The target is an AMP-binding protein from Actinomycetes, possibly a single domain of it.

Target sequence: MTDPRPMSATLCDAFQRTAAVAPDTVALRTVGATRTVTWRALAEDVRLLAAGLAGLGVRRGDTVALMMTNRVEFFPVDLAAQHLGAIPFSVYNTLPAAQLAHVLRNSGSRVMVCETQYLPVVRESGVAVEHLILVDGDEVPAGGEETRTADDETMTYGDEAKPAEGTLSLEILRARGRANTSFDFDAAWRAVQPDDVL

Starting nanobody binder, numbered sequentially along its chain: QVQLVESGGGLVQAGGSLRLSCAASGISFDFHKMAWYRQDPGKQRALVARIFSPGWIDYDDSVKGRFTISRDNAKNTVHLQMNSLKPEDTAVYYCNARNAEKRRNYWGQGTQVTVSS

The two are predicted to dock like this:
Amino acid sequence: MTDPRPMSATLCDAFQRTAAVAPDTVALRTVGATRTVTWRALAEDVRLLAAGLAGLGVRRGDTVALMMTNRVEFFPVDLAAQHLGAIPFSVYNTLPAAQLAHVLRNSGSRVMVCETQYLPVVRESGVAVEHLILVDGDEVPAGGEETRTADDETMTYGDEAKPAEGTLSLEILRARGRANTSFDFDAAWRAVQPDDVL
Amino acid sequence: QVQLVESGGGLVQAGGSLRLSCAASGISFDFHKMAWYRQDPGKQRALVARIFSPGWIDYDDSVKGRFTISRDNAKNTVHLQMNSLKPEDTAVYYCNARNAEKRRNYWGQGTQVTVSS
Repeated sequence: MTDPRPMSATLCDAFQRTAAVAPDTVALRTVGATRTVTWRALAEDVRLLAAGLAGLGVRRGDTVALMMTNRVEFFPVDLAAQHLGAIPFSVYNTLPAAQLAHVLRNSGSRVMVCETQYLPVVRESGVAVEHLILVDGDEVPAGGEETRTADDETMTYGDEAKPAEGTLSLEILRARGRANTSFDFDAAWRAVQPDDVL
Repeated sequence: QVQLVESGGGLVQAGGSLRLSCAASGISFDFHKMAWYRQDPGKQRALVARIFSPGWIDYDDSVKGRFTISRDNAKNTVHLQMNSLKPEDTAVYYCNARNAEKRRNYWGQGTQVTVSS
């Protein structure tokens, strides 16, 4: 009789085991089910975002500030930080600029992930976060319109809102993570200890 | 030079299936969000399905359960499997690639899908 499989020792272990066992099962779903995320897609996203955050200098023990509403994008960002042994923490999305400045200075976070709507309060806080990542920075604003410009005959190029200066979109972070081929994701999350997030 | 070439459109009876394909050159799907849009005469293009780089998928409500978007990064292709087709699905379908870093959209030439009742 073989021993039962060991129970997961960390949240990273539990996550990776679930994704391996049921990769095509839905892990996350938006209200109204317009967007779904399988365990396979979520695990890949966590891998890309962890590699992206590592490329920005996020290491074990570092904090990552998260300021957003309830949205499914929270989960891969939060999990990616945890897979680095980093400390993701939520900032109340209603904080005025002075209180936000206090939180950011106390945490010492070099990386903040937020929604575009919070950019004004982050800028007003006066804290220079090294990397500000927008979970919705690639979306067309309400009332925005496509302006056609083309570099060749088969393409159209819309005049979308320019990215806010000094920010990254979530898609750019994913792309940087994919390009970060020297990052050993499996080594990183397997090194996470049960009490790293205290 | 970026090119997107759609194929697989055509005429099909209601209840039938079509598989649209989009072959891309000059881009890497690893850095692009890929989508299928449809355009009805006199209207703006409307999202049908979108797949993000890690595999997140969005569907318009009218096609959920009937259409499946997929991509093959090795072949630099994206597909739209269209099942249980209805006359309302008749439109020109366009492949779209969006580079978030450059904030650029690339479009194919379009492929006509016609569903007869």

All structures and binding effects described here are computed, not measured.

What happens if the binder's Lys33, in CDR1, gives up its salt bridge with the target's Asp138 and becomes Met? The variant ranks better, and Met33 is carried forward. It lies against the target's Glu171, which the binder's Phe52 and Ser53 backbone also reach. An uncharged, flexible side chain may let the surrounding residues settle more closely on that helix.

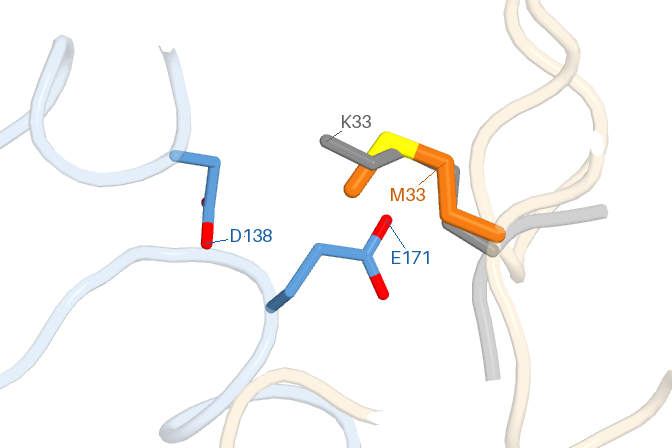
Lys33 to Met beside the target's Asp138 and Glu171, with the old side chain gray, the new one orange and target residues blue. Each close-up shows one of several predicted models, with close polar atoms joined by dashes; the text counts only contacts that most of the models share.

In CDR3, Arg103 rests against the target's Glu160 and Lys162 and shares a backbone hydrogen bond with Gly158. How does Arg103 to Pro fare? It brings a large predicted loss, with no reliable binding pose. Proline lacks a backbone NH and restricts the chain, so it probably disturbs the loop as well as removing the long side chain.

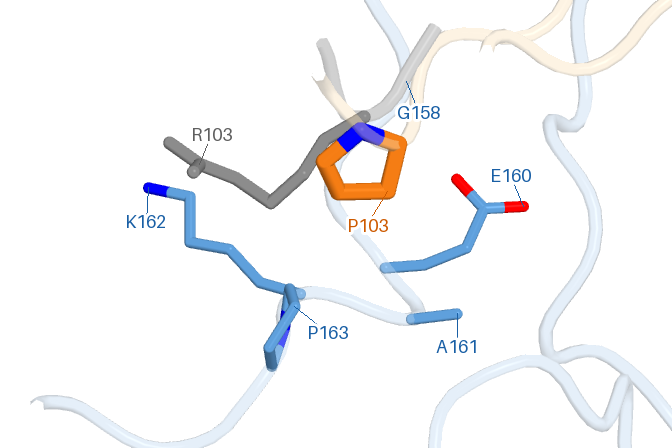
Arg103 to Pro, with the target's Gly158, Glu160, Lys162 and Pro163.

What about Asp30 to Gly in CDR1, where the aspartate touches the target's Arg178 and hydrogen-bonds to it through the backbone? The ranking is essentially unchanged, so Asp30 stays. Glycine keeps the hydrogen bond, suggesting that the side chain adds little.

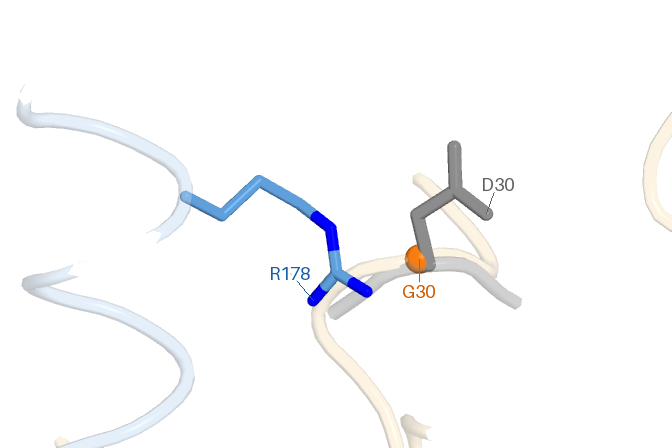
Asp30 to Gly near the target's Arg178.

Ile57, in CDR2, only grazes the target's Thr34, Arg35 and Thr36. Does Ile57 to Leu make a difference? This variant ranks better and becomes the best design so far. Leu57 forms a backbone hydrogen bond with the target's Thr36, and the binder's Trp56 now reaches the target's Leu28. Leucine branches farther from the backbone, which may let this stretch line up with the target's strand.

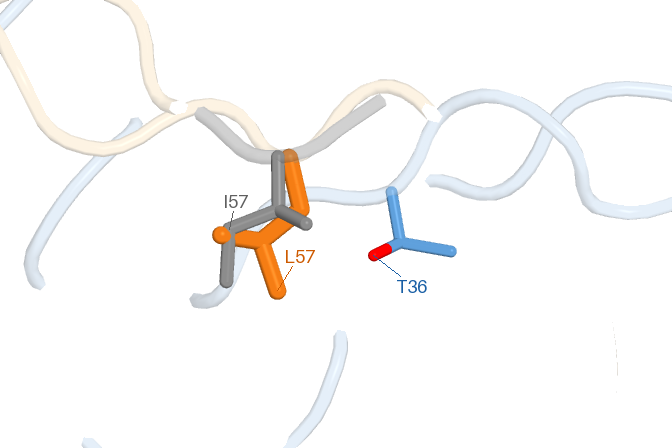
Ile57 to Leu beside the target's Thr36.

What comes of Phe29 to Val, at a CDR1 position with no lasting target contact? The result is a predicted gain, and Val29 is kept. Valine makes no lasting contact either, but the binder's Ala100 now meets the target's Glu171 and Ile172, and Arg103 hydrogen-bonds to the target's Thr167 backbone, while CDR1 loses some contacts. The effect seems indirect, perhaps through repositioned loops.

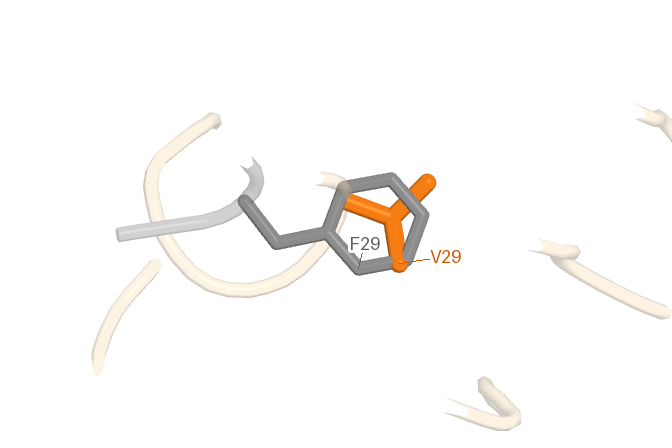
Close-up of Phe29 to Val, with no target residue near enough to draw.

Glu101, in CDR3, lies against the target's Ile172 and Ala175 and forms a salt bridge with Arg176. How does Glu101 to Leu compare? It ranks worse and is set aside. Leucine retains only the contact with Ala175, and the binder's Arg103 loses its bond to Thr167. In this setting, hydrophobic contact apparently does not make up for the lost polar interactions.

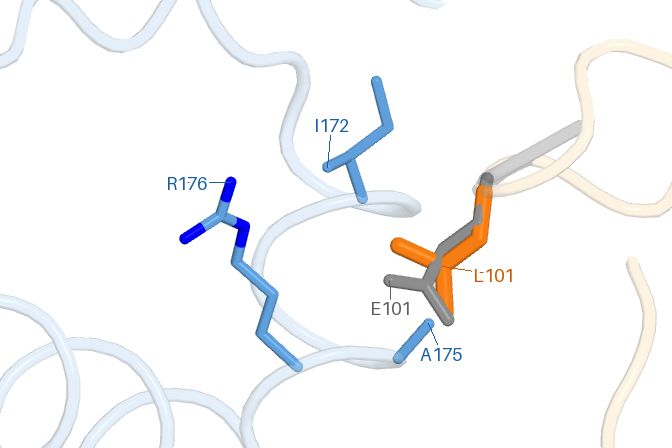
Glu101 to Leu, with the target's Ile172, Ala175 and Arg176.

Trp56, in CDR2, contacts the target's Leu28, Arg35, Val37, Val72 and Pro76 and hydrogen-bonds to Asp45. What does Trp56 to Leu do? The variant ranks far worse, and its placement on the target becomes uncertain. Leucine probably cannot cover this largely hydrophobic patch, and it has no ring NH to offer Asp45.

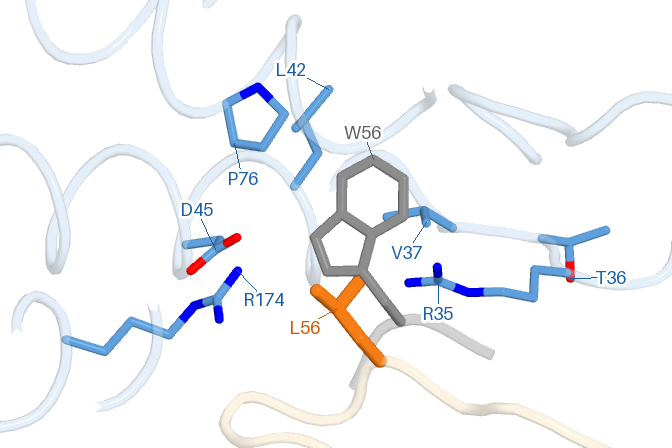
Trp56 to Leu among target residues including Arg35, Val37, Asp45 and Pro76.

And Asn105 to Asp, at a CDR3 position that just brushes the target's Val140? The ranking holds about level, and the substitution is not adopted. Aspartate touches the target's Ala142 and hydrogen-bonds to the Gly143 backbone, while the binder's Arg98 bonds to the backbone of the target's Asp138 and Val140. These added contacts bring no clear benefit here.

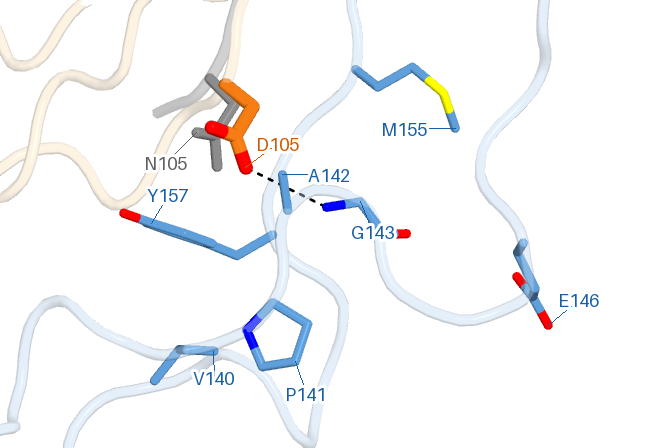
Asn105 to Asp, with target residues including Val140, Ala142 and Gly143.

Pro54, in CDR2, sits against the target's Glu44, Asp45 and Arg174. What follows from Pro54 to Asp? The predicted loss is large, and no dependable pose emerges. A negative charge would likely be repelled by Glu44 and Asp45, and the loop also gives up proline's rigidity.

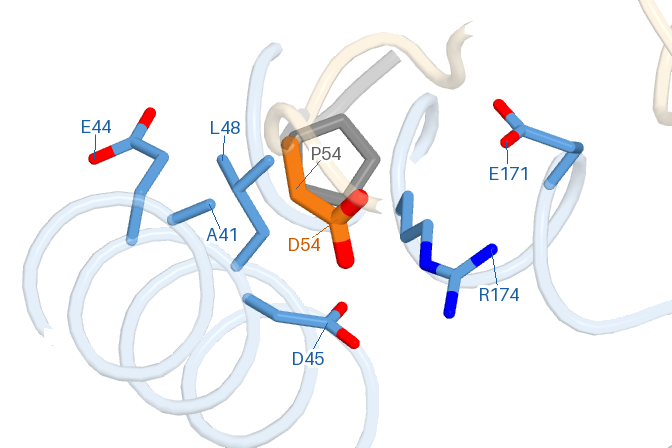
Pro54 to Asp, laid onto the earlier design's pose, with the target's Glu44, Asp45 and Arg174.

Leu57 holds a backbone hydrogen bond with the target's Thr36. How does Leu57 to Gln, a polar residue of similar size, turn out? It ranks far worse. Glutamine merely skims the target's Arg35, the backbone bond disappears, and the binder's Trp56 leaves the target's Leu28. The side chain seems to govern whether the backbone can pair.

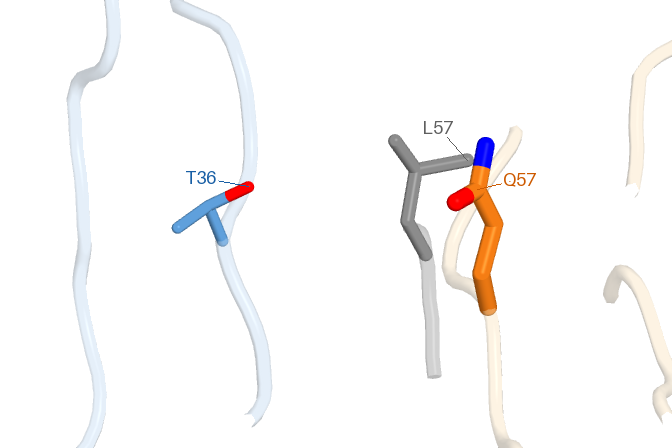
Leu57 to Gln beside the target's Thr36.

What if Arg104, which forms a salt bridge from CDR3 to the target's Asp152, becomes Phe? The variant ranks about the same, and Arg104 remains. Phenylalanine makes only glancing contact around the target's Ala150 to Met155, so the salt bridge appears dispensable.

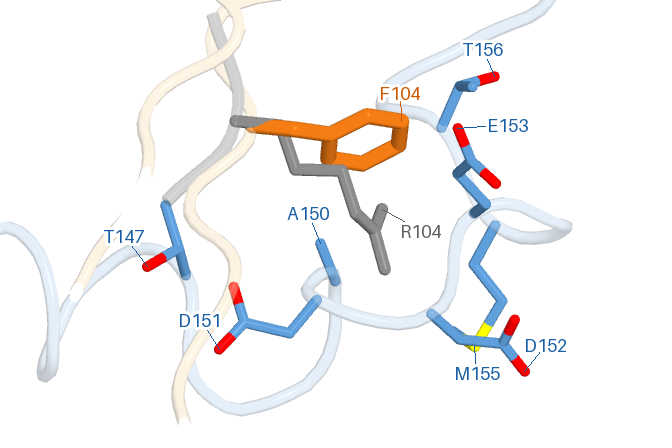
Arg104 to Phe, with target residues including Ala150, Asp152, Glu153 and Met155.

In CDR2, Phe52 touches the target's Arg35 and Glu171, and Gly55 grazes Ala41, while Ala100 in CDR3 meets Glu171 and Ile172. What do Phe52 to Lys, Gly55 to Met and Ala100 to Leu do together? They produce a large predicted loss and leave no trustworthy pose. Positive charge near Arg35 or crowding at either small residue could be responsible, but the effects cannot be separated.

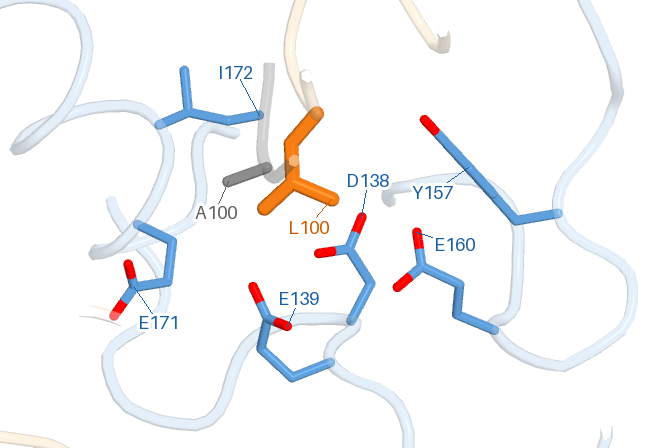
Ala100 to Leu, with target residues including Asp138, Glu171 and Ile172.

Where does Leu57 to Phe lead, putting an aromatic ring on the residue that pairs with the target's Thr36? This variant ranks far worse, with no convincing placement. Hydrophobicity alone is evidently not enough, and the ring may be too bulky for the pairing.

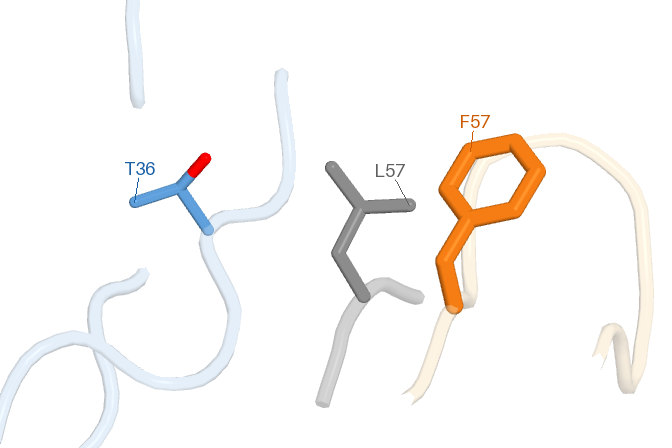
Leu57 to Phe next to the target's Thr36.

Ser53 hydrogen-bonds to the target's Glu171 through side chain and backbone, Tyr59 pairs its backbone with Thr34, and Glu101 bridges to Arg176. How do Ser53 to Tyr, Tyr59 to Gln and Glu101 to Pro fare as a set? The ranking falls far, and no pose can be assigned reliably. Tyrosine may not fit where serine did, and proline may distort CDR3, though no single substitution can be blamed.

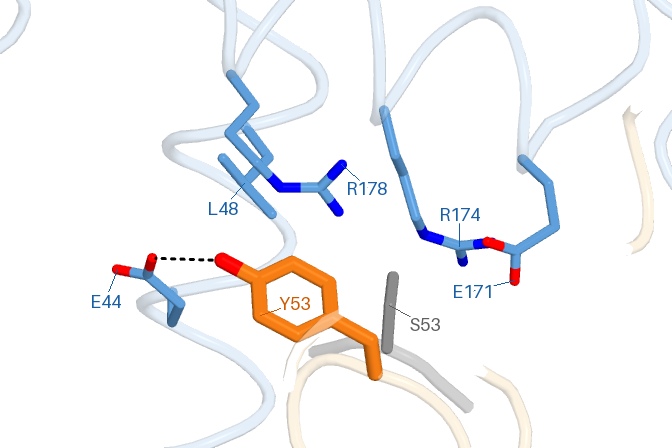
Ser53 to Tyr, with target residues including Glu171, Arg174 and Arg178.

Phe31 leans on the target's Arg178, Phe52 on Arg35 and Glu171, and Pro54 on Glu44, Asp45 and Arg174. What is the effect of Phe31 to Asn, Phe52 to Leu and Pro54 to Ala? The combination ranks worse. Asn31 still reaches Arg178, but Leu52 only brushes its neighbors and Ala54 keeps just Asp45. Thinner CDR2 packing is a plausible cause, although this variant does not isolate it.

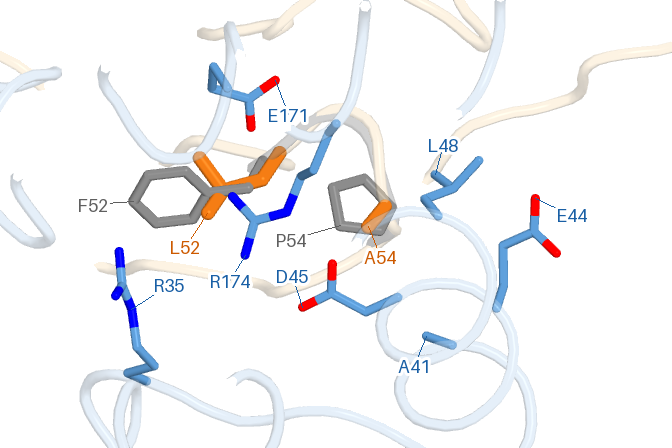
Pro54 to Ala and Phe52 to Leu, with target residues including Arg35, Glu44, Asp45, Glu171 and Arg174.

How about Phe31 to Arg alone, replacing the ring that rests on the target's Arg178? There is no clear predicted change, and Phe31 stays. Arg31 still lies against Arg178 despite their like charges, perhaps because water screens them.

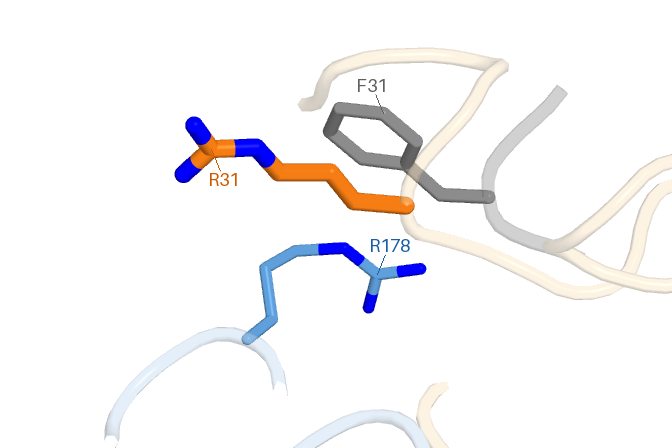
Phe31 to Arg near the target's Arg178.

What does Leu57 to Ile, restoring the starting residue opposite the target's Thr36, do at this point? It gives a large predicted loss. The backbone bond goes, and the binder's Phe52 and Trp56 both lose contact with the target's Arg35. Taken with the glutamine and phenylalanine variants, this suggests that the position needs leucine's particular shape and nonpolar character.

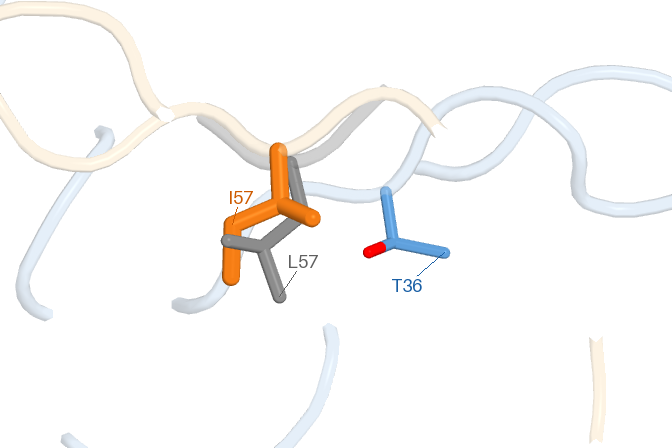
Leu57 to Ile beside the target's Thr36.

Asp30 now only skims the target's Arg178, Glu101 meets Ile172, Ala175 and Arg176, and Asn105 brushes Val140. What happens when Asp30 to Gly, Glu101 to Leu and Asn105 to Asp come together? The variant ranks better, and all three are kept. The pose shifts, with Leu101 against the target's Ala175, Asp105 bonded to its Ala142 backbone, and Arg98 bonded to the backbone of its Asp138 and Val140. Separately, these substitutions ranked level or worse, so the gain may depend on the shifted fit. The contacts do not fully explain it.

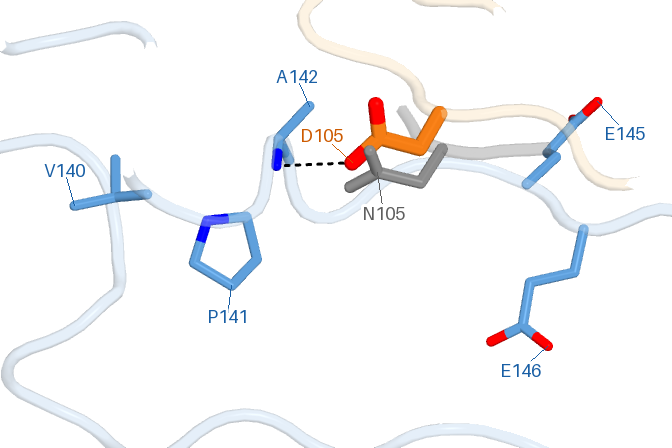
Asn105 to Asp, with target residues including Val140, Pro141 and Ala142.

This is the best design overall. It carries Val29, Gly30, Met33, Leu57, Leu101 and Asp105, and ranks far better than the start, with a confidently predicted interface.

Final sequence: QVQLVESGGGLVQAGGSLRLSCAASGISVGFHMMAWYRQDPGKQRALVARIFSPGWLDYDDSVKGRFTISRDNAKNTVHLQMNSLKPEDTAVYYCNARNALKRRDYWGQGTQVTVSS

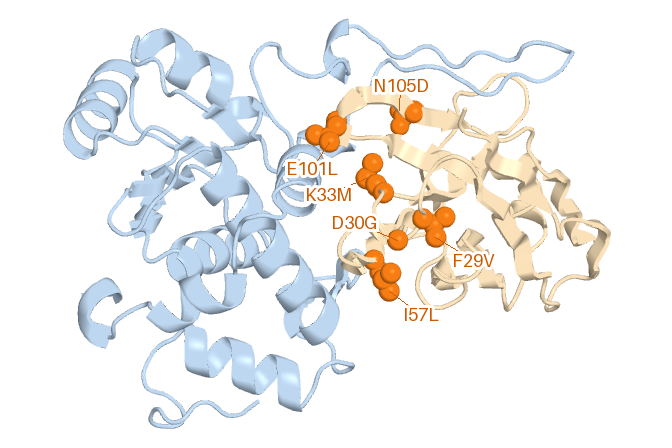
The final complex, with the target pale blue, the binder pale orange and the side chains that differ from the start as orange spheres.

The predictions favor a binder anchored by CDR2. Position 56 wants tryptophan to cover the target's hydrophobic patch and bond to Asp45. Position 57 wants leucine, whose backbone pairs with the target's Thr36 while Tyr59 pairs with Thr34. The binder's Phe52, Ser53, Pro54 and small Ala100 are worth keeping around the target's Glu171 and Asp45, though the evidence for them comes mostly from combined substitutions.

Nearby, the predictions prefer uncharged Met at binder position 33 and the smaller Val at 29, while 30, 31 and 104 tolerate the changes tried singly. Leu101 is favored only in company with Gly30 and Asp105. The choices to avoid are an acid at 54, proline at 103, a smaller replacement such as leucine at 56, and isoleucine, glutamine or phenylalanine at 57.